# Antibody mutations against a Streptacidiphilus STAS domain

The surface covered by the antibody Fv on this Streptacidiphilus STAS domain-containing protein ran from a β-sheet, across its exposed edge strand, to a neighbouring helix. All structures and binding effects described here were inferred by computation, and none was observed experimentally.

Target: MDADPALAVVVLEHGSVAEVLLAGELDVEAAPRLRVAVTQILIDPQVRRIDVDVSLVNFCDSSGLTALIRARVQARGFGVPLCLVRVGPRLRRLLRLTGLWDVLDCTGVEDVP

Starting Fv: VH: QVQLVQSGAEVKKPGSSVKVSCKASGGTFSIIAISWVRQAPGQGLEWMGWILATVGYTNYAQKFQGRVIITADESSNTAYMELNSLKSEDTAVYYCAKREDEKLPFGSYFVFTYLDIWGQGTMVTVSS VL: DIVLTQTPLSLPVSLGDQASISCRSSQSLLHSDGNTNLHWYLQKPGQSPKLLIYKVSNRFSGVPDRFSGSGSGTDFTLKISRVEAEDLGVYFCSQYTHKSPYTFGAGTKLELK

A model of the two together, with the target as the first chain:
Amino acid sequence: MDADPALAVVVLEHGSVAEVLLAGELDVEAAPRLRVAVTQILIDPQVRRIDVDVSLVNFCDSSGLTALIRARVQARGFGVPLCLVRVGPRLRRLLRLTGLWDVLDCTGVEDVP
Amino acid sequence: QVQLVQSGAEVKKPGSSVKVSCKASGGTFSIIAISWVRQAPGQGLEWMGWILATVGYTNYAQKFQGRVIITADESSNTAYMELNSLKSEDTAVYYCAKREDEKLPFGSYFVFTYLDIWGQGTMVTVSS
Amino acid sequence: DIVLTQTPLSLPVSLGDQASISCRSSQSLLHSDGNTNLHWYLQKPGQSPKLLIYKVSNRFSGVPDRFSGSGSGTDFTLKISRVEAEDLGVYFCSQYTHKSPYTFGAGTKLELK
């Protein structure tokens, strides 16, 4: 039986900037995992920004993009920006082609002191 | 309860490499996040890097970038730290230490920053 | 990187004394709303470090209540209300921030006069 290449979602403990690491396949199975992770972060009122590290995402389809967009909408409902960081060239191209790059890119946003 | 058991002491010549293992035992947990920290004789603690063992994600201290390789084998519940191009200044006790974690619904994890379980340490001596 | 400066480096005590150890960070560890990943470890002679206090003031499981932590921003303190023989050893503060992962103070050796 082959190993499951399912998405790993890991929330790293944080101060005002929360980090979520994603590894594997960002598809229809990603949505509930990402939703739970973002919900857990947003319970903490100290968080001012969520960075989603996608450097280890090796596959992303339209369901995966939808999951990212829903996570951003969820975070914006709490006044918290959610951004992708360490975006590889293939995912960046997909985001640009779909018009989502400017929506999800906030690399270079500085922490609030 | 759960322990991190490290490989035995090593004596190395300058210019060589060392690979220290760190295996979880005595429990049912899988390692999720492991840091490596060293302590030169009579000195303080120096963080080298950490790995998210399930997927091989690594973060290295700048001082060690290019010389350290941290890996993990999830199936054997073992992490490894390899330090290349050894110098006498690398003589130290090398510790692995686990970041505390918590399972979330649907198989997600939350990883804390504090190190709740430490290995016993591995003395690495670099001498000519 | 964030530098943690511990004072004193050596603290001679008699058993039963109160002891106080300072850890000062080179930058504030407080991002808005007060979340701070400042931790304390004890390393007894011949042993690996063990976690005592996490996130400034939270005692880890099994740690006696004679240990307490306090502080904010750049200044943090570990107190031992009545030193016992098993408390002797070297105390390290540590921090983790998104921009400066783990650094440790140089240590404070608690030793008998």

Residues are numbered sequentially along each chain, without an antibody numbering scheme. Initially, the heavy-chain CDR-H3 loop paired with target strand residues Val9 to Glu13 and reached the helix around Val36. CDR-H2 covered the sheet near Leu21, while the light chain sat near His14 and Gln46. Each variant was compared with the parent sequence, meaning the best design up to that point.

## Variant 1

Heavy-chain Pro105 to Phe replaced a CDR-H3 residue resting against target Val36. The mutation was predicted to be very harmful, and the antibody could no longer be placed reliably. Proline restricts the backbone, so the loop may have needed its rigidity or lacked room for a phenyl ring.

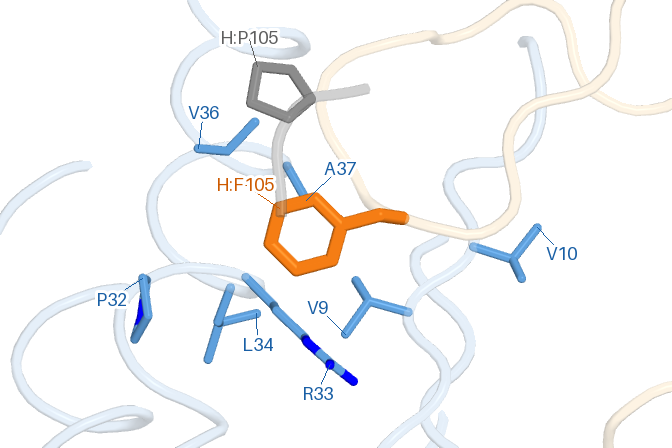
Heavy-chain Pro105 to Phe is overlaid on the parent pose near target Arg33 and Val36, with the old side chain gray, the new one orange and target residues blue. Here and below, any dashes link polar atoms that lie close in one sampled model; some don't hold up in repeat predictions, and the text doesn't count them.

## Variant 2

Heavy-chain Ser108 to Glu was combined with heavy-chain Tyr109 to Phe. The serine touched target Val9, while the tyrosine touched Val10 and made backbone hydrogen bonds with Val9 and Val11. Together they were predicted to be strongly harmful, leaving no dependable binding mode. A carboxylate beside a nonpolar valine was a plausible cause, although neither mutation was isolated.

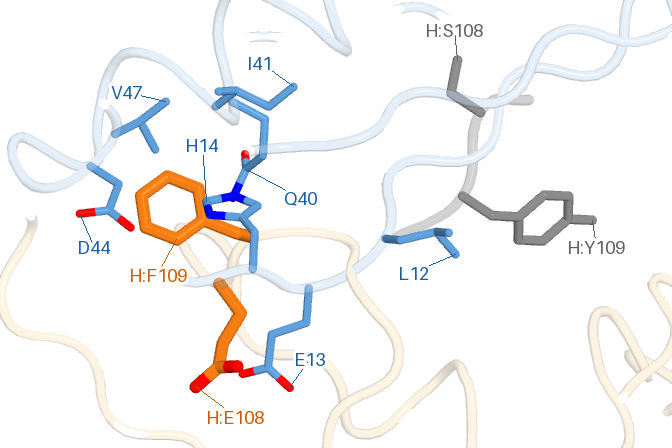
Heavy-chain Ser108 to Glu and Tyr109 to Phe are overlaid on the parent pose near target Leu12, Glu13 and Gln40.

## Variant 3

Heavy-chain Tyr109 to Asp and Phe110 to Tyr altered the segment paired with the target's edge strand, where Phe110 lay against target Val11, Glu13 and Gln40. The prediction was very harmful, with the complex too uncertain to interpret. The added hydroxyl at 110 may have been costly to bury, but the aspartate could also have contributed.

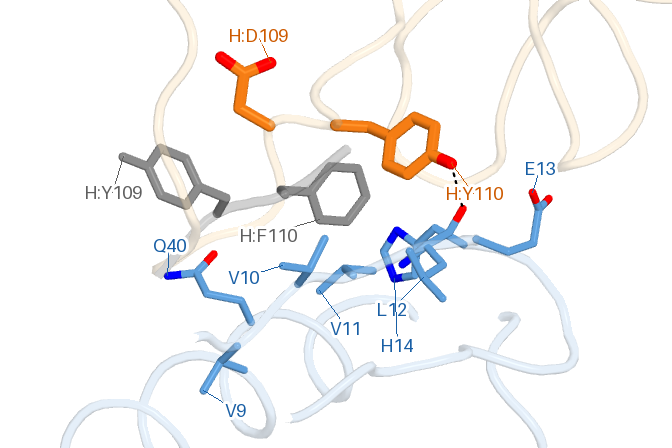
Heavy-chain Tyr109 to Asp and Phe110 to Tyr appear with target Val9 through His14 and Gln40.

## Variant 4

Light-chain Asn35 to Asp changed a CDR-L1 residue that hydrogen-bonded to the backbone of target His14 and touched Gly15 and Gln46. Although similar in size, the replacement was predicted to be severely harmful, and no credible pose emerged. Aspartate lacks asparagine's side-chain hydrogen-bond donor, which the backbone contact may have required.

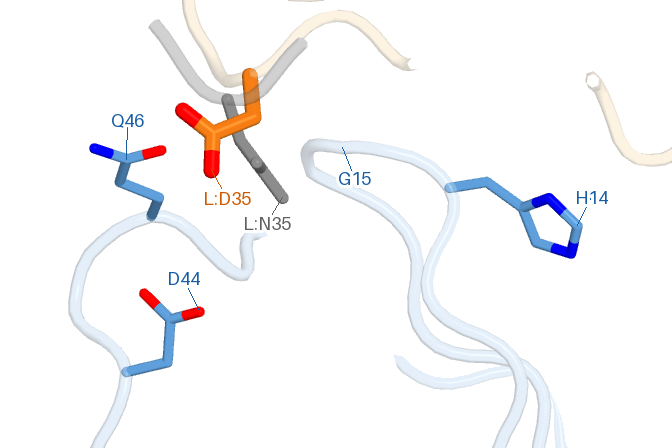
Light-chain Asn35 to Asp is shown beside target His14, Gly15, Asp44 and Gln46.

## Variant 5

Heavy-chain Val111 to Ala accompanied light-chain Asn35 to Val. Val111 touched target Leu12 and paired through its backbone with Val11 and Glu13, while Asn35 bonded to the His14 backbone. This variant was predicted to be highly harmful and had no settled orientation. Alanine favors strands less than valine does, and valine at 35 cannot donate a side-chain hydrogen bond; either could have mattered.

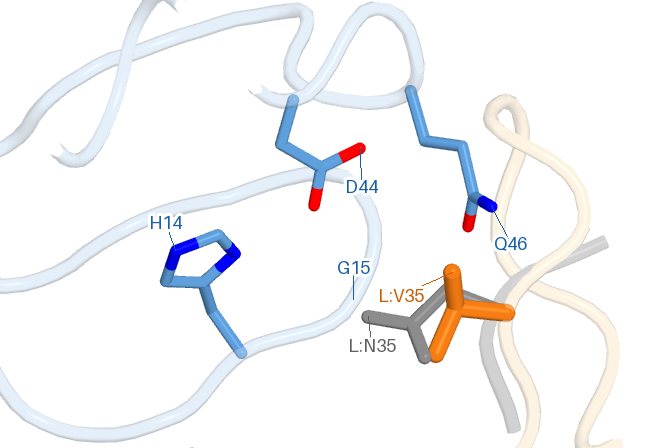
Light-chain Asn35 to Val is overlaid on the parent pose near target His14, Gly15 and Gln46.

## Variant 6

Light-chain Ser32 to Ile enlarged a CDR-L1 residue that only grazed target Ser16, Gln46, Arg48 and the C-terminus. It was predicted to be very harmful, with no trustworthy placement. Such faint contacts did not explain so large an effect.

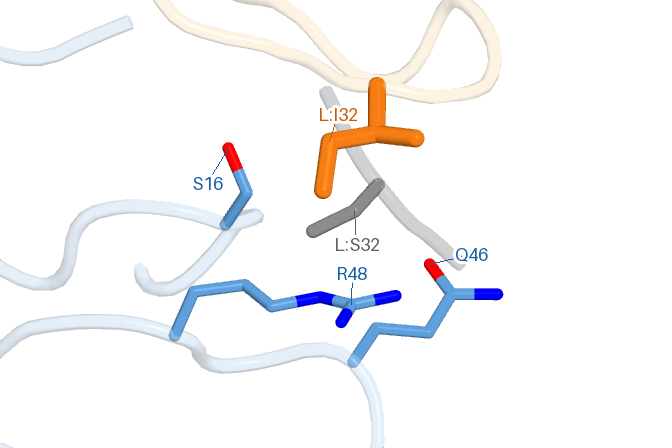
Light-chain Ser32 to Ile appears near target Ser16, Gln46 and Arg48.

## Variant 7

Heavy-chain Tyr109 to Trp, at the residue lying against target Val10, came with light-chain Ser32 to Ala at the interface rim. The pair was predicted to be strongly harmful, and the pose became uncertain. Both replacements of Ser32 had removed its hydroxyl, hinting at a role in loop shape, though tryptophan's bulk was another possible cause.

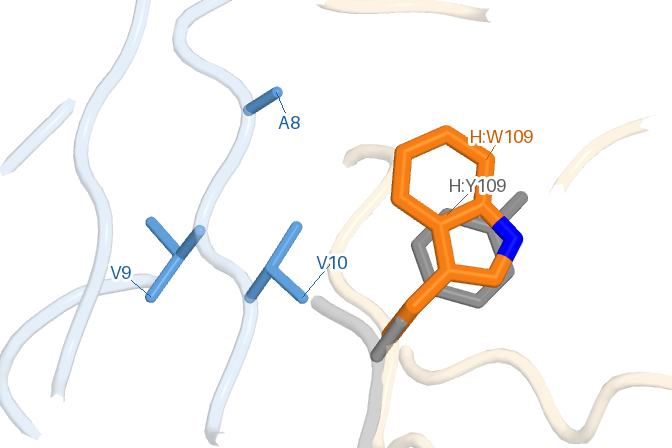
Heavy-chain Tyr109 to Trp is shown with target Ala8, Val9 and Val10.

## Variant 8

Heavy-chain Pro105 to Phe, beside target Val36, was joined by light-chain Asn37 to Gln, at a position in faint contact with target Glu13, His14 and Gly15. Again the prediction was very harmful, without a reliable complex. The proline mutation had done this alone, so little could be learned about the glutamine.

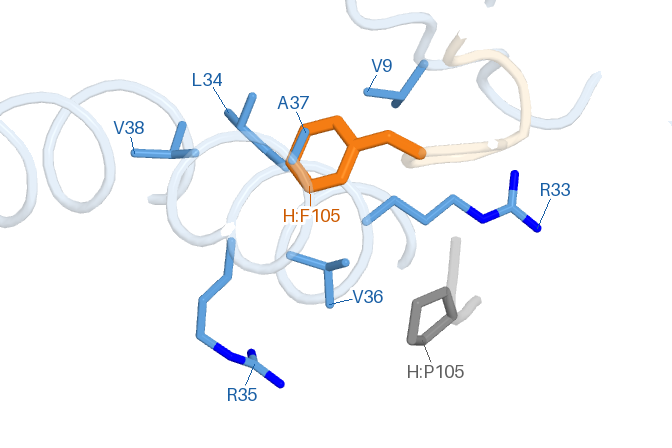
Heavy-chain Pro105 to Phe is overlaid on the parent pose beside target Val9, Arg33, Val36 and Ala37.

## Variant 9

Light-chain Lys55 to Tyr replaced the CDR-L2 residue that formed a salt bridge with target Glu13. This was predicted to be severely harmful, leaving the binding mode unresolved. A neutral tyrosine probably could not compensate for the acid's charge as lysine had.

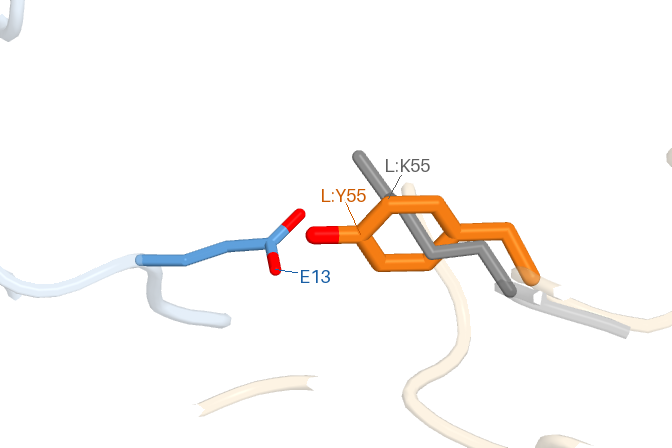
Light-chain Lys55 to Tyr is overlaid on the parent pose next to target Glu13.

## Variant 10

Light-chain His98 to Tyr changed a CDR-L3 residue lying against target Val17. The mutation was predicted to be helpful, and the variant became the parent sequence. Tyrosine kept the Val17 contact and added a hydrogen bond to target Asp51, probably because its longer side chain could reach the acid. The gain came despite heavy-chain Glu74 now sitting near the like-charged target Asp4.

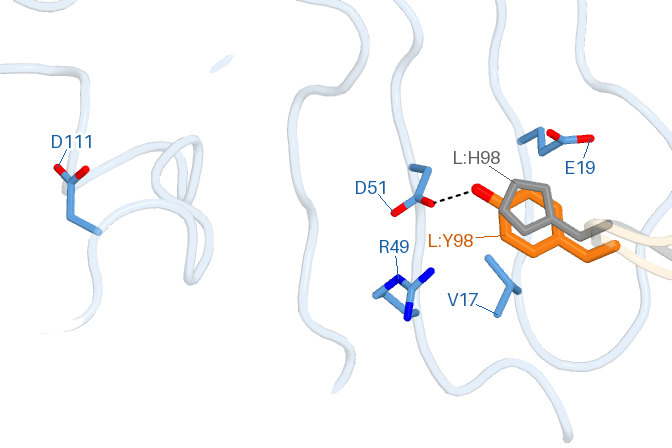
Light-chain His98 to Tyr appears with target Val17, Glu19, Arg49 and Asp51.

## Variant 11

Heavy-chain Leu104 to Gly and Val111 to Thr were made together. Leu104 touched target Gln40, and Val111 now contacted both Val10 and Leu12. The combination was predicted to be highly harmful and gave no convincing pose. Glycine removed a side chain and threonine put a hydroxyl against a nonpolar patch, so either may have weakened the packing.

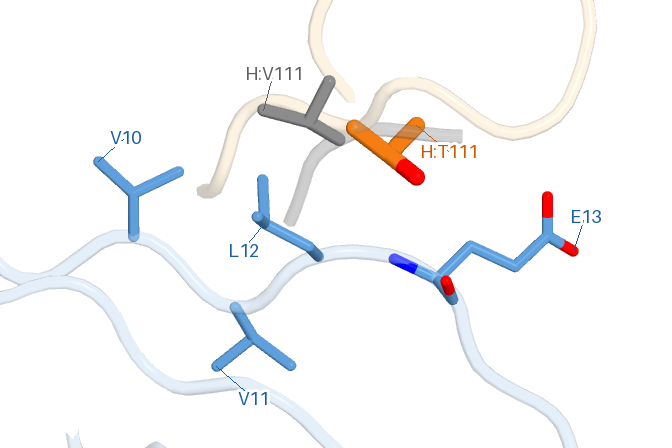
Heavy-chain Val111 to Thr is overlaid on the parent pose along target Val10 through Glu13.

## Variant 12

Heavy-chain Phe106 to Gly was paired with heavy-chain Val111 to Ile. Phe106 covered target Pro32 and Val36 and made a backbone hydrogen bond to Arg33, while Val111 lay on Val10 and Leu12. The result was predicted to be very harmful. Ile111 kept all the valine's contacts, but Gly106 retained only the hydrogen bond, and heavy-chain Phe110 lost touch with target Gln40. Loss of the ring against the helix was the likelier cause, though it was not tested alone.

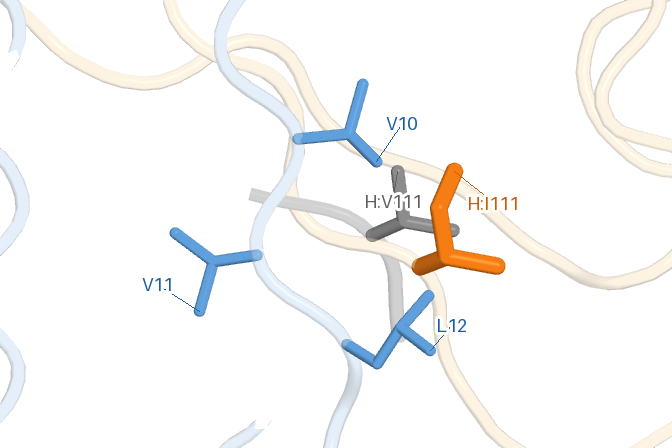
Heavy-chain Val111 to Ile is shown against target Val10, Val11 and Leu12.

## Variant 13

Heavy-chain Ile31 to Leu and Ser108 to Arg changed neighbours of the edge strand. Ile31, in CDR-H1, touched target Val10; Ser108 touched Val9 and hydrogen-bonded to the Arg33 backbone. A strongly harmful effect was predicted, with no dependable placement. Both charges had now fared badly at 108, suggesting a site unsuited to them, although each came with a second mutation.

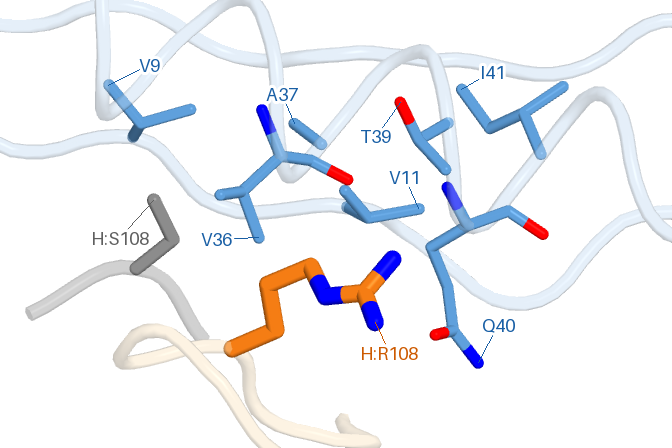
Heavy-chain Ser108 to Arg is overlaid on the parent pose among target Val9, Val11, Val36 and Gln40.

## Variant 14

Heavy-chain Glu102 to Lys came with heavy-chain Ser108 to Ile. Glu102 had no consistent target contact, while Ser108 sat between target Val9 and the Arg33 backbone. The pair was predicted to be helpful and was carried into the parent sequence. Ile108 gave up the hydrogen bond but nestled against Val9, Arg33 and Val36. Lys102 merely brushed target Gln40, and heavy-chain Val111 lost its Val10 contact. Nonpolar filling between strand and helix probably helped, though lysine's charge may also have suited this acidic target.

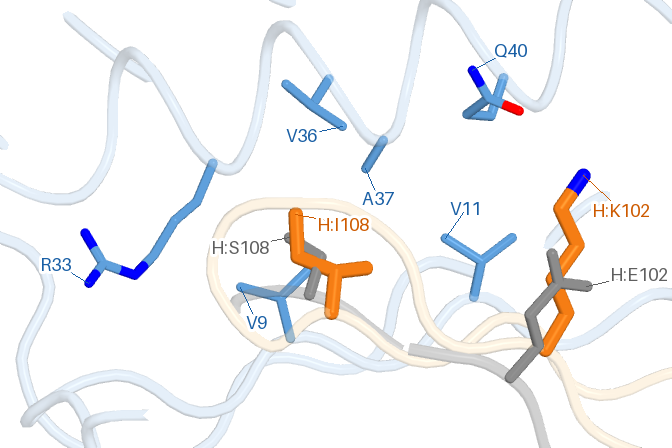
Heavy-chain Ser108 to Ile and Glu102 to Lys appear with target Val9, Arg33, Val36 and Gln40.

## Variant 15

Heavy-chain Phe106 to Tyr, over target Pro32 and Val36, was combined with light-chain Lys55 to Tyr, at the salt bridge to Glu13. This variant was predicted to be very harmful. Tyr106 kept the helix contacts and added Arg33, while Tyr55 touched Glu13 and hydrogen-bonded to it. However, heavy-chain Thr113 lost its contacts with Glu13, and heavy-chain Tyr57 lost a hydrogen bond to target Glu19. Together with variant 9, this suggested that a neutral hydrogen bond could not replace the charge pair.

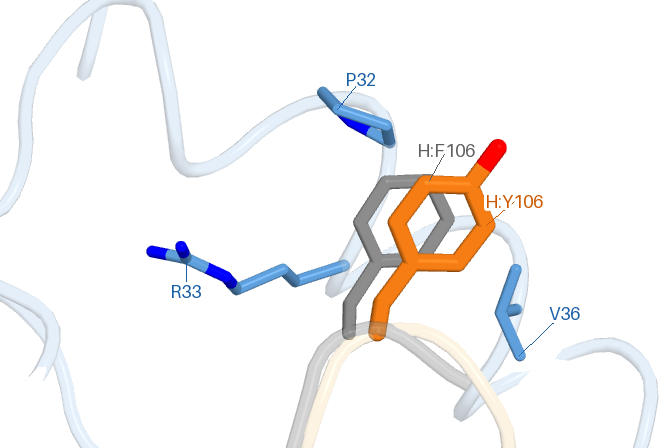
Heavy-chain Phe106 to Tyr is shown beside target Pro32, Arg33 and Val36.

## Variant 16

Heavy-chain Tyr109 to Asp was made alone, at a residue now held only by backbone hydrogen bonds to target Val9 and Val11. It was predicted to be harmless but no improvement, so the parent sequence stayed. Those bonds survived, although heavy-chain Tyr57 lost its hydrogen bonds to target Glu19 and Asp53. Position 109 apparently worked mainly through its backbone. This cast suspicion on Phe110 to Tyr in variant 3, though that variant had a different parent.

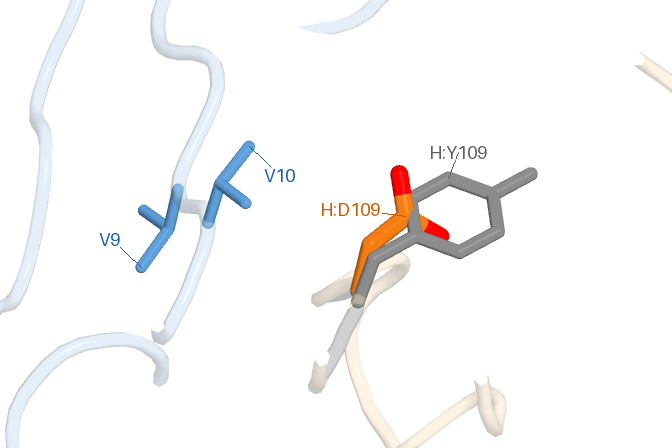
Heavy-chain Tyr109 to Asp appears next to target Val9 and Val10.

## Variant 17

Heavy-chain Tyr57 to Lys accompanied heavy-chain Tyr109 to Phe. Tyr57, in CDR-H2, touched target Leu21 and hydrogen-bonded to Glu19 and Asp53, while Tyr109 paired with the edge strand. The mutations were predicted to be helpful and were kept. Lys57 formed salt bridges with both acids and still touched Leu21, despite the nearby positive charge of target Arg86. Phe109 preserved the backbone pairing.

Elsewhere in the heavy chain, Leu52 reached target Leu12, Lys102 hydrogen-bonded to Gln40 and Phe110 touched Ile41, while Val55 lost contact with Ala23. The salt bridges were the likeliest source of the gain, but the mutations were not separated.

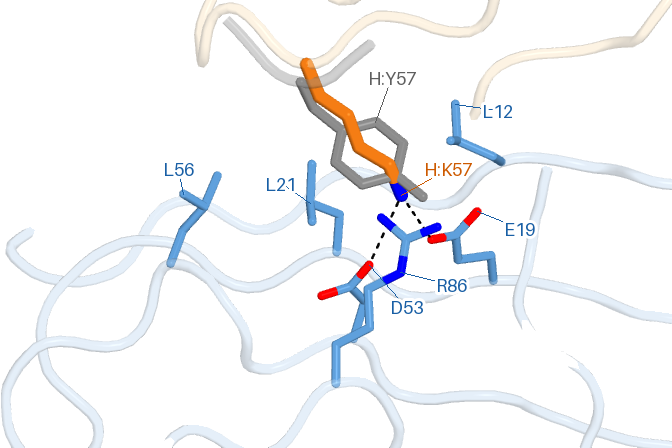
Heavy-chain Tyr57 to Lys is shown among target Glu19, Leu21, Asp53 and Arg86.

## The resulting design

Variant 17 was the best overall, with a confidently modelled interface and a large predicted improvement over the start. It carried light-chain His98 to Tyr and heavy-chain Tyr57 to Lys, Glu102 to Lys, Ser108 to Ile and Tyr109 to Phe.

Final Fv: VH: QVQLVQSGAEVKKPGSSVKVSCKASGGTFSIIAISWVRQAPGQGLEWMGWILATVGKTNYAQKFQGRVIITADESSNTAYMELNSLKSEDTAVYYCAKREDKKLPFGIFFVFTYLDIWGQGTMVTVSS VL: DIVLTQTPLSLPVSLGDQASISCRSSQSLLHSDGNTNLHWYLQKPGQSPKLLIYKVSNRFSGVPDRFSGSGSGTDFTLKISRVEAEDLGVYFCSQYTYKSPYTFGAGTKLELK

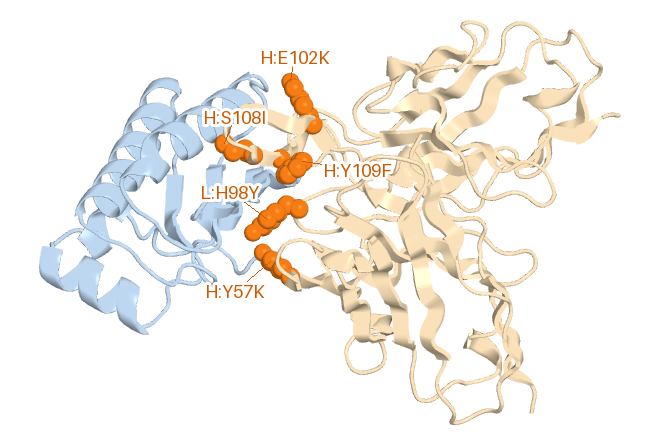
The final complex is shown with the target pale blue, the binder pale orange and side chains that differ from the start as orange spheres.

## What the predictions favored

The predictions favored backbone pairing of heavy-chain residues 109 to 111 with target Val9, Val11 and Glu13, flanked by nonpolar side chains. Heavy-chain Phe106 and Ile108 covered the helix, Phe110 spanned strand and helix, and Val111 met target Leu12. Position 109 allowed more side-chain variety in the later designs.

The target's acids were best matched by light-chain Lys55 at Glu13, heavy-chain Lys57 at Glu19 and Asp53, and light-chain Tyr98 at Asp51.

The clearest changes to avoid, each tested alone, were heavy-chain Pro105 to Phe and light-chain Ser32 to Ile, Asn35 to Asp and Lys55 to Tyr. On the weaker evidence of paired mutations, the predictions also disfavored charge at heavy-chain 108, glycine at 104 or 106, and added hydroxyls at 110 or 111.